Mutating a nanobody against a heavy metal-binding domain

The target is a heavy metal-binding domain-containing protein from Cellvibrionales.

Target sequence: MPFITDAQFADRTILRTIGVVQGSTVRSKSLPAELSSDHVTLPGAELVTFTADLSEARSQAVDRMKIQAFIQGANAVVSTHFNTSMIDLGATEILVYGTAVIVASPTI

Starting nanobody, numbered sequentially along the chain: QVQLQESGGGLVQAGGSLRLSCVASGRTFDDMINVWFRQAPGKERKFVAAILHDYTLYAESVKGRFTISRDNAKNTVHLQMNSLKPEDTAVYYCHSLDTRTADAYWGKGTQVTVSS

Predicted structure:
């Protein structure tokens, strides 16, 4: 299922609007190995474990939104937005939402 | 061109089990949403289960009894159906959506009949 942040595809016509769909996940904070033992972090260094964990969380939230859209009869999502929130106890919520639509097949 | 083929349907007694399979040709399932729908005679087609990557979703009426899975090496999606009830009697359809192109594909269906 394609999803875009824009309201329209350049090459696909929106035939019908289904409605708002969303996907979310909540991840507990984990201490990355780079920070756990030394108290030494290079300025500007990437926190690789956090990057990987949040990237997986975003993909999971997107997958949940896509399945919700598809079971409602949509084949695409437009006007997609991401929201990242810190919640209590250091947990992170990733939310994605958008407008589920039906788009035309590409002309051959 | 993606083509879907269901198999594993049949007649089974209530409380029994069946394992449905959906095999794709022409493209791998790893970039597709795969869904099982079912349709009883004279009724609308209803959602049963879906899989995308590691995420699975089930209709409330089948949770705990049915399990959807994907075997990317064999390009196959399975529906393991346990504790079958007469109300599970339907034609089961494999349905797939390419997540990149929005192209959707339907199988021809496989009959599942659960006798009391």
């Amino acid at each position: 299922m394609p999803f875009i942040t824009d309201a329209q595809f350049a090459d696909r016509t929106i035939l019908r609007t289904i409605g708002v769909v969303q996907g979310s996940t909540v991840r507990s904070k984990s201490l990355p190995a780079e920070l756990s033992s030394d108290h030494v972090t290079l300025p500007g260094a990437e926190l690789v474990t956090f990057t990987a964990d949040l990237s997986e969380a975003r993909s999971q939230a997107v997958d949940r939104m896509k399945i919700q859209a598809f079971i409602q009869g949509a084949n695409a999502v437009v006007s997609t937005h991401f929201n990242t929130s810190m919640i209590d106890l250091g947990a992170t919520e990733i939310l994605v939402y958008g407008t589920a639509v039906i788009v035309a097949s590409p002309t051959i | 061109q993606v083509q879907l083929q269901e198999s594993g349907g049949g007649l089974v007694q209530a409380g029994g089990s069946l394992r449905l399979s959906c095999v794709a040709s022409g493209r791998t399932f790893d970039d597709m949403i795969n869904v099982w729908f079912r349709q009883a005679p004279g009724k609308e087609r209803k959602f049963v289960a879906a899989i995308l990557h590691d995420y699975t979703l089930y209709a409330e009426s089948v949770k705990g009894r049915f399990t959807i899975s994907r075997d990317n090496a064999k390009n196959t999606v399975h529906l393991q159906m346990n504790s079958l009830k007469p109300e599970d009697t339907a034609v089961y359809y494999c349905h797939s959506l390419d997540t990149r192109t929005a192209d959707a594909y339907w199988g021809k269906g496989t009959q599942v009949t659960v006798s009391s």

All structures and mutational effects described here come from computation, and none has been measured experimentally.

The starting nanobody is the first template. Leu57Asn, in its CDR2, is predicted to bind worse. Leu57 rests against Ile67 on a target helix, whereas the asparagine design cannot be placed on the target with confidence. Without a dependable structure the cause is unclear, and the template keeps its leucine.

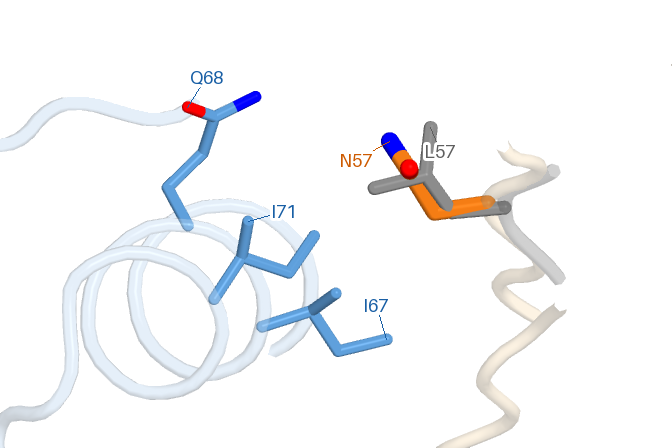
Leu57Asn beside target Ile67, Gln68 and Ile71, with the old side chain in gray, the new one in orange and the target residues in blue. Here and below, any dashes link polar atoms that lie close in one sampled model; the description keeps to bonds found in a majority of the models.

Leu57Ile is computed to be unfavorable. Isoleucine matches leucine in size and hydrophobicity but branches closer to the backbone, and this design also lacks a reliable modelled complex. Hydrophobicity alone is apparently not enough beside target Ile67.

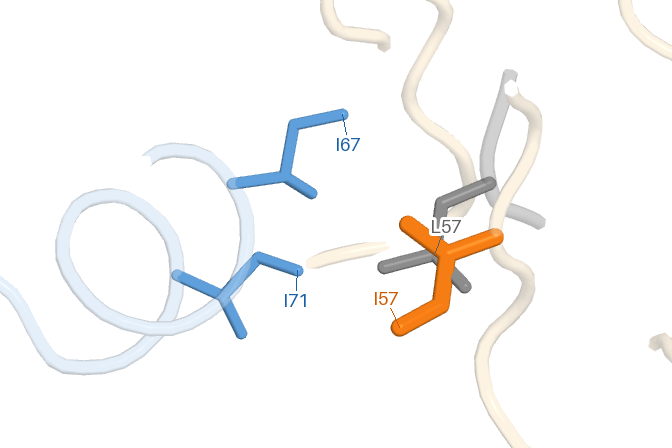
Leu57Ile with target Ile67 and Ile71.

Leu52Gln, also in CDR2, is predicted to bind worse. Leu52 lies against target Asp63, Lys66 and Ile67, and the position of the mutant on the target is uncertain. Even charged residues have nonpolar carbons in their side chains, and leucine may cover this patch better than a polar amide can. Leu52 is retained.

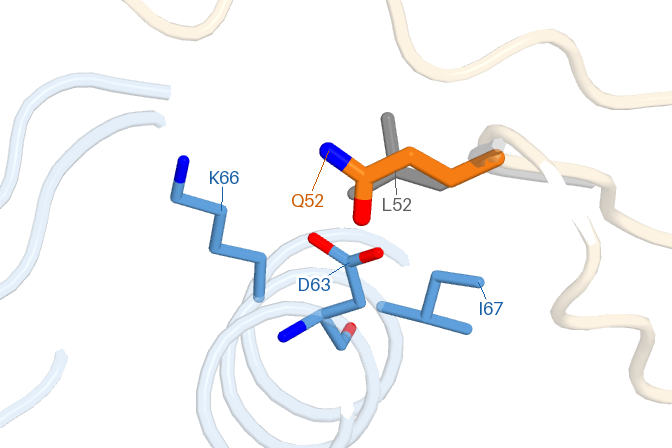
Leu52Gln, overlaid on the template's binding orientation, with target Asp63, Lys66 and Ile67.

The CDR2 mutation Tyr55Asp is computed to be favorable. Tyrosine packs against target Arg64 and Ile67. Aspartate gives up Ile67 but forms a salt bridge with Arg64 and a hydrogen bond to Gln60. It also presses against the like-charged Asp63, a cost that the new polar interactions seem to outweigh. This design becomes the template.

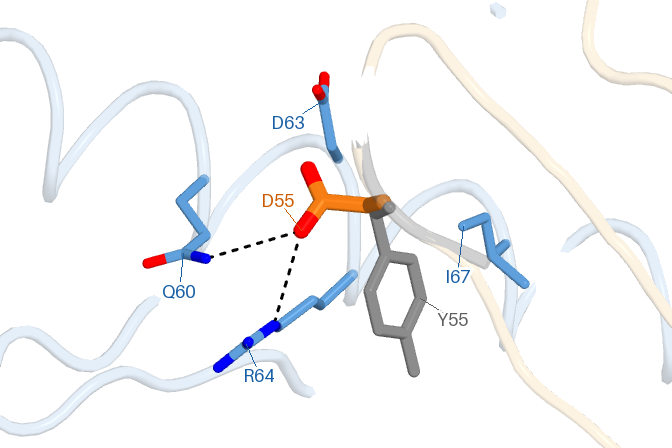
Tyr55Asp with target Gln60, Asp63, Arg64 and Ile67.

In CDR3, Ala102Gly is predicted to bind worse than the Asp55 template. Ala102 touches target Pro2 and the strand residue Asn75, and makes a backbone hydrogen bond to the latter. The glycine design yields no trustworthy complex. Glycine removes a methyl group and frees the backbone, either of which might matter in this template, so alanine stays.

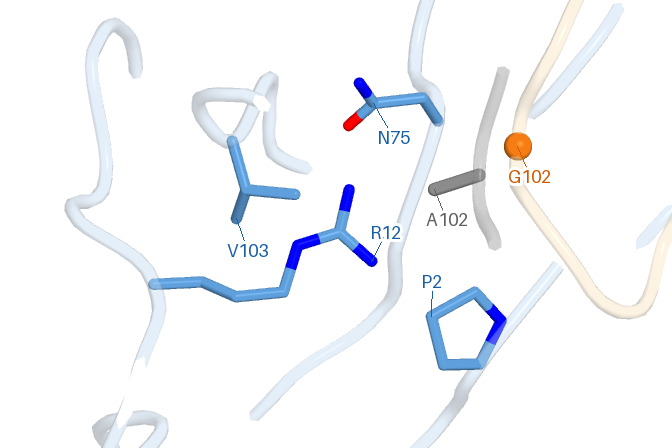
Ala102Gly with target Pro2, Arg12, Asn75 and Val103.

Leu97Tyr, another CDR3 mutation, is computed to be unfavorable. Leucine reaches target Met1, Phe70 and Asn75, while tyrosine keeps only Phe70. Although the binder's Asp55 gains packing against Gln60, its Ile33 loses Lys66 and its Ala102 no longer packs against Asn75. The larger, flat ring probably fits poorly enough to disturb its neighbors, and the mutation is dropped.

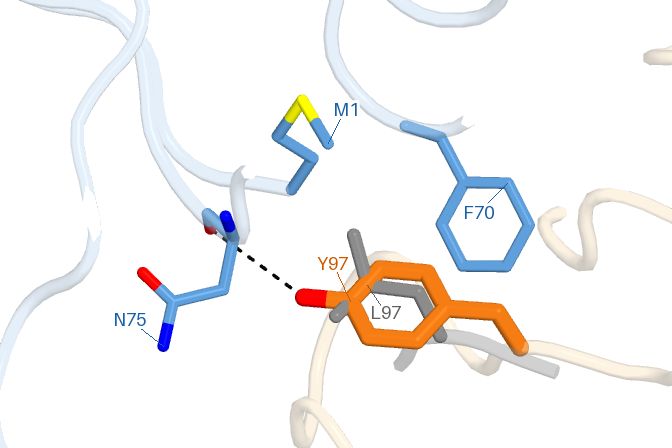
Leu97Tyr with target Met1, Phe70 and Asn75.

Ala102Arg is predicted to bind much worse. It puts a long, charged side chain where a methyl group meets target Pro2 and Asn75, and no convincing binding mode emerges. A lack of room is a plausible explanation. The template is unchanged.

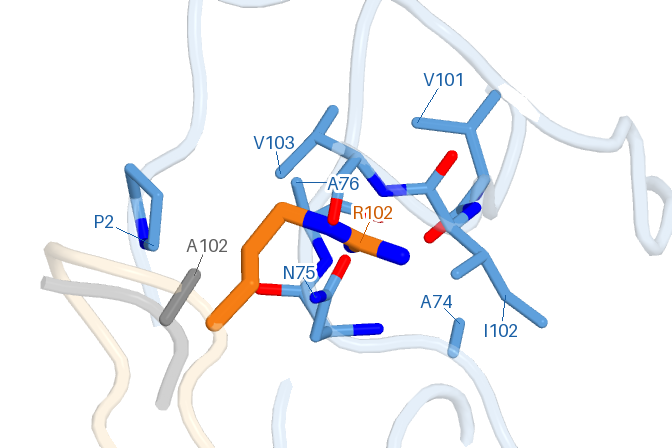
Ala102Arg, superimposed on the template's binding orientation, with target residues including Pro2, Ala74, Asn75 and Val103.

Thr99Ile, in CDR3, is computed to be strongly unfavorable. Thr99 lies against the target's N-terminal Met1, and the two backbones share a hydrogen bond. With isoleucine the complex cannot be modelled reliably. Exchanging a hydroxyl for more hydrocarbon may suit this spot badly, since it is close to both the chain terminus and target Lys66. Threonine remains in the template.

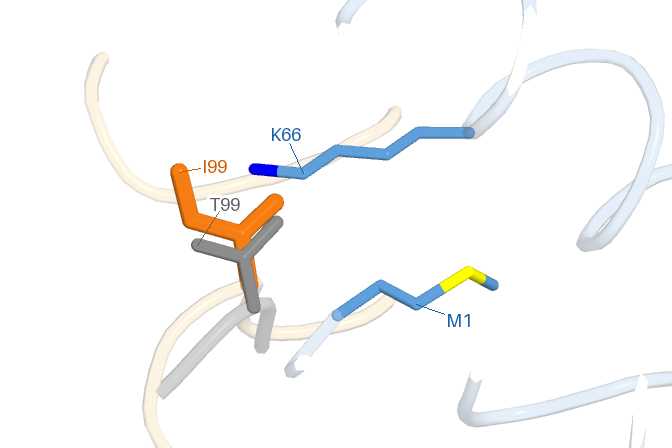
Thr99Ile with target Met1 and Lys66.

Asp55Ile is predicted to bind better. The salt bridge to target Arg64 and the hydrogen bond to Gln60 disappear, but so does the close approach of a negative charge to Asp63. Isoleucine packs against Gln60, Arg64 and Ile67, and elsewhere the binder's Ala104 comes into contact with Phe70. Covering this part of the helix without charge repulsion appears to be worth more than the salt bridge. The Ile55 design is the new template.

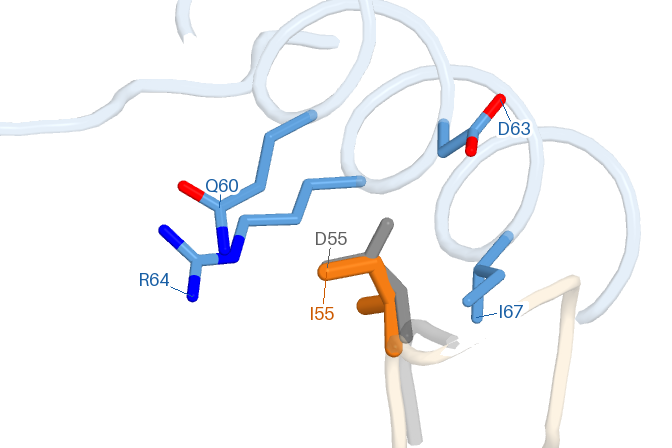
Asp55Ile with target Gln60, Asp63, Arg64 and Ile67.

On the Ile55 template, Ala102Gly is computed to be strongly unfavorable. Where alanine sits against target Pro2 and Asn75, glycine only grazes these residues and Arg12. Other binder residues let go as well: Ile33 of Met1, Ile55 of Arg64 and Ala104 of Phe70. In this setting the methyl group may help seat the whole nanobody, and it is kept.

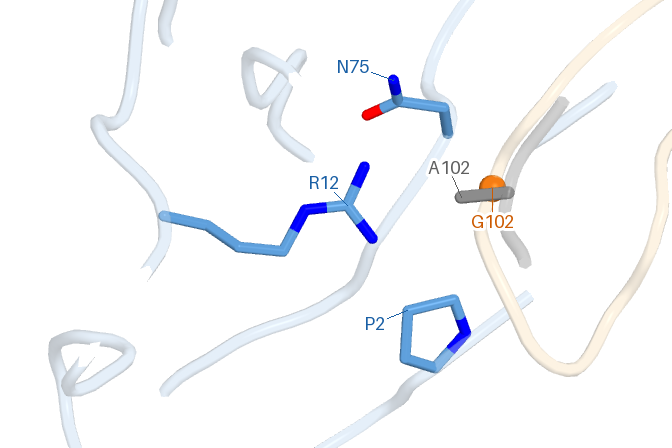
Ala102Gly with target Pro2, Arg12 and Asn75.

The CDR1 mutation Ile33Leu is predicted to bind far worse. Ile33 contacts target Met1, Lys66 and Phe70, linking the N-terminus to the helix, and the leucine design has no well-defined placement. Because the two residues are isomers, the result suggests that side-chain shape matters here. Ile33 stays.

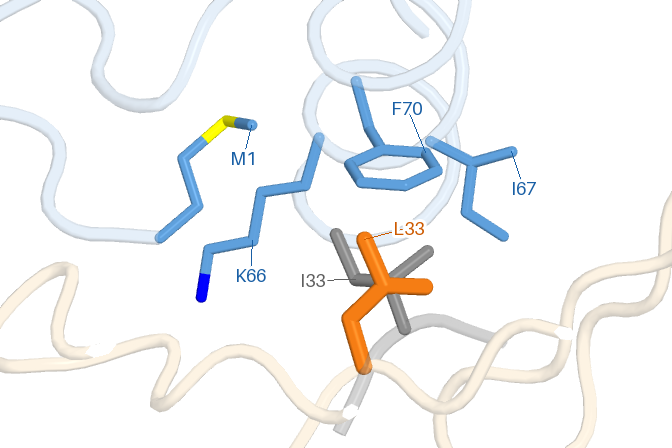
Ile33Leu with target Met1, Lys66, Ile67 and Phe70.

Ile55Thr is computed to be about neutral. Threonine preserves the packing against target Arg64 and Ile67 and touches Asp63 in place of Gln60. Like isoleucine it is uncharged and branched at the beta carbon, which may be sufficient at this position. With no clear gain, the template keeps isoleucine.

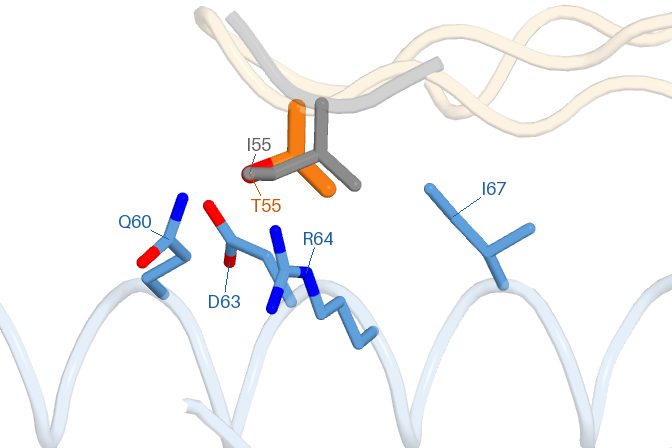
Ile55Thr with target Gln60, Asp63, Arg64 and Ile67.

Leu57Trp is predicted to bind much worse. The leucine that touches target Ile67 gives way to a large indole ring, and the resulting complex is too uncertain to interpret. The ring may simply be too bulky for the space beside the helix. The mutation is not carried forward.

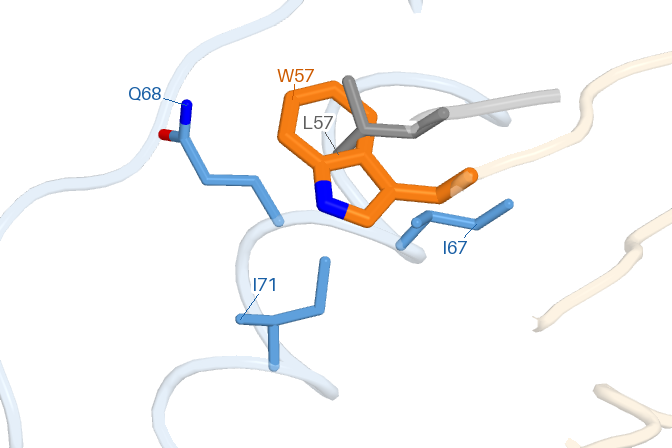
Leu57Trp with target Ile67, Gln68 and Ile71.

For Ile55Gly, the computed effect is strongly unfavorable. The packing against target Gln60, Arg64 and Ile67 is lost, glycine makes no persistent contact, and the nanobody adopts a different binding orientation. A side chain at position 55 seems necessary to hold CDR2 against the helix, so Ile55 is retained.

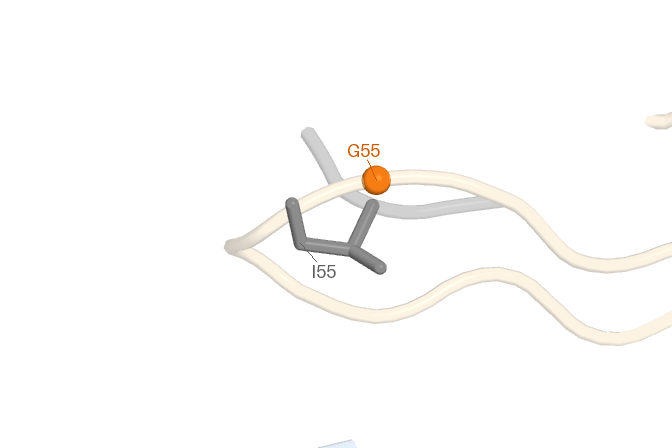
Ile55Gly, with the template overlaid on the new binding orientation and no target residue near enough to be drawn.

Thr99Asp is predicted to bind better. Aspartate preserves both the packing and the backbone-to-backbone hydrogen bond with target Met1. It adds a side-chain hydrogen bond to the Met1 backbone and a salt bridge with Lys66. These additions probably explain the gain, and they agree with the poor prediction for isoleucine, whose side chain can form neither. The design with Ile55 and Asp99 becomes the template.

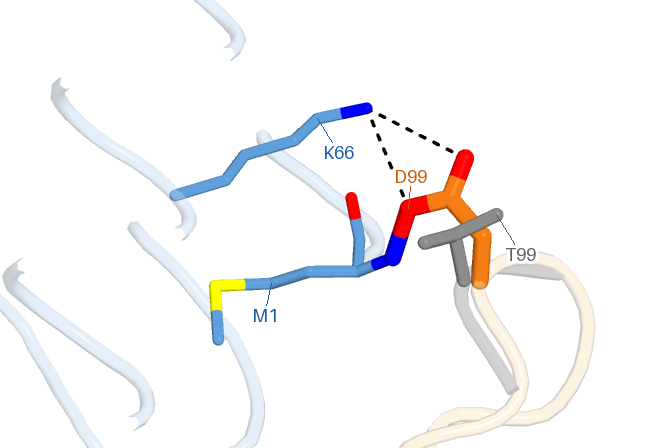
Thr99Asp with target Met1 and Lys66.

With Asp99 in place, Ala102Gly is computed to be roughly neutral. Alanine's packing against target Pro2 and Asn75 and its backbone hydrogen bond to Asn75 give way to fleeting contact with Met1, Pro2 and Asn75. The binder's Asp98 gains a backbone hydrogen bond with Met1, while Asp99 shifts its packing from Met1 to Lys66 and nears the like-charged Asp63. Binder Ile33 loses Met1, and Ile55 loses Asp63. This rearrangement may compensate for the missing methyl group, a reminder that a mutation's effect can depend on its template. Alanine is kept.

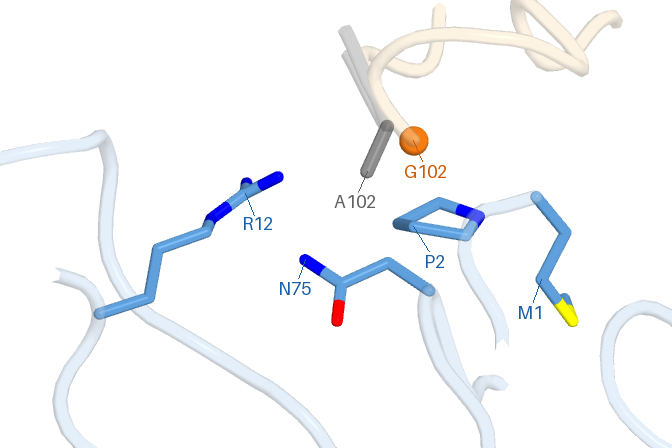
Ala102Gly with target Met1, Pro2, Arg12 and Asn75.

Ile55Lys is predicted to bind worse. In the current template isoleucine lies against target Gln60, Asp63, Arg64 and Ile67. Lysine keeps Gln60 and Asp63, forming a salt bridge with the latter, but loses Arg64 and Ile67. The ion pair apparently does not repay the lost packing, and a positive charge may also be unwelcome near Arg64. The template stands.

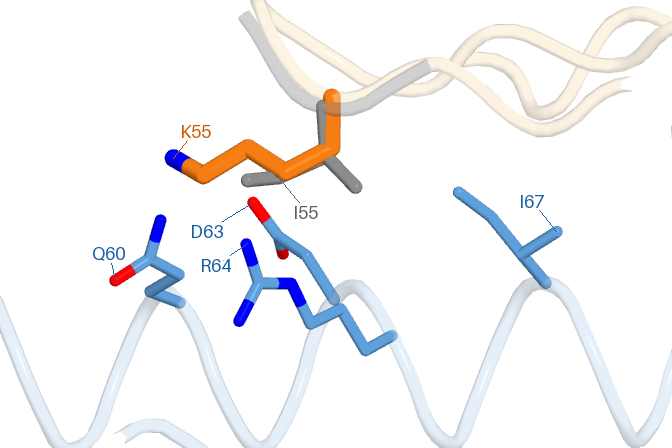
Ile55Lys with target Gln60, Asp63, Arg64 and Ile67.

Leu57Asp leaves predicted binding essentially unchanged. Leucine's packing against target Ile67 is reduced to marginal contact with Ile67 and Ile71, so that packing seems dispensable in this template. The contacts do not explain why aspartate is tolerated when the similarly sized asparagine is not, although the two are tested on different templates. Leucine stays.

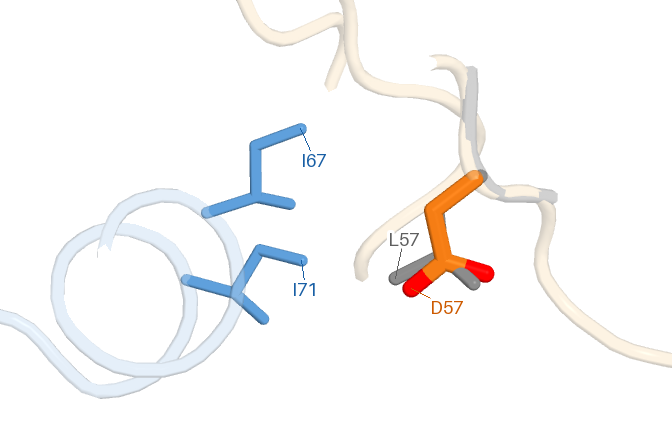
Leu57Asp with target Ile67 and Ile71.

The best design overall is Tyr55Ile + Thr99Asp. It is predicted to bind far better than the starting nanobody, and its interface is modelled with confidence.

Final sequence: QVQLQESGGGLVQAGGSLRLSCVASGRTFDDMINVWFRQAPGKERKFVAAILHDITLYAESVKGRFTISRDNAKNTVHLQMNSLKPEDTAVYYCHSLDDRTADAYWGKGTQVTVSS

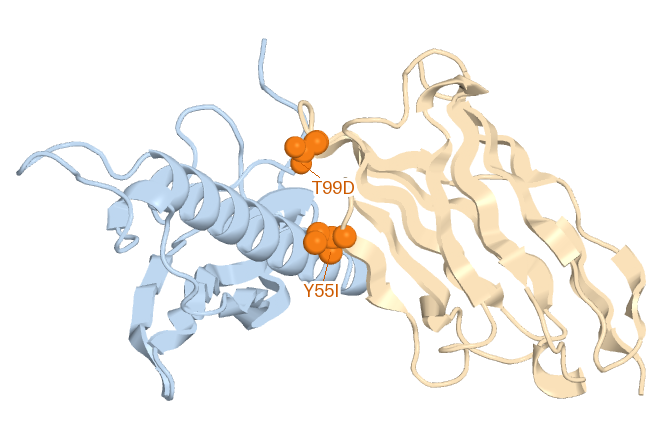
The final complex, with the target in pale blue, the nanobody in pale orange and the mutated side chains Ile55 and Asp99 as orange spheres.

Against this target, the predictions favor a binder that covers the helix from Gln60 to Ile71 with closely fitting, mostly nonpolar side chains. The binder's Ile33, Leu52 and Leu97 lie over target Lys66, Ile67 and Phe70, and are best left alone, since the replacement tried at each is computed to be unfavorable. Binder Val35 and His95 also contact Phe70, the framework residue Phe47 contacts Ile71, and His53 hydrogen-bonds to Asp63, but none of these is tested by mutation.

At binder position 55 the predictions favor a compact, uncharged, beta-branched side chain, isoleucine or threonine, that reaches target Arg64 and Ile67. Aspartate and lysine each form a salt bridge there, yet both fall short of isoleucine. The charge that remains in the best design is at position 99, where aspartate engages the target's Met1 backbone and Lys66 together. Nearby, binder Thr101 makes a backbone hydrogen bond to target Arg12, and position 102 calls for a small residue against Pro2 and Asn75. Alanine is the safer choice, as glycine is tolerated only in the Asp99 template.

The predictions disfavor added bulk at binder positions 57, 97 and 102, isoleucine at 99 and glycine at 55. At position 57 nothing tried improves on leucine, although aspartate matches it in the final template. Even an exchange of leucine and isoleucine, in either direction, can weaken predicted binding to this helix.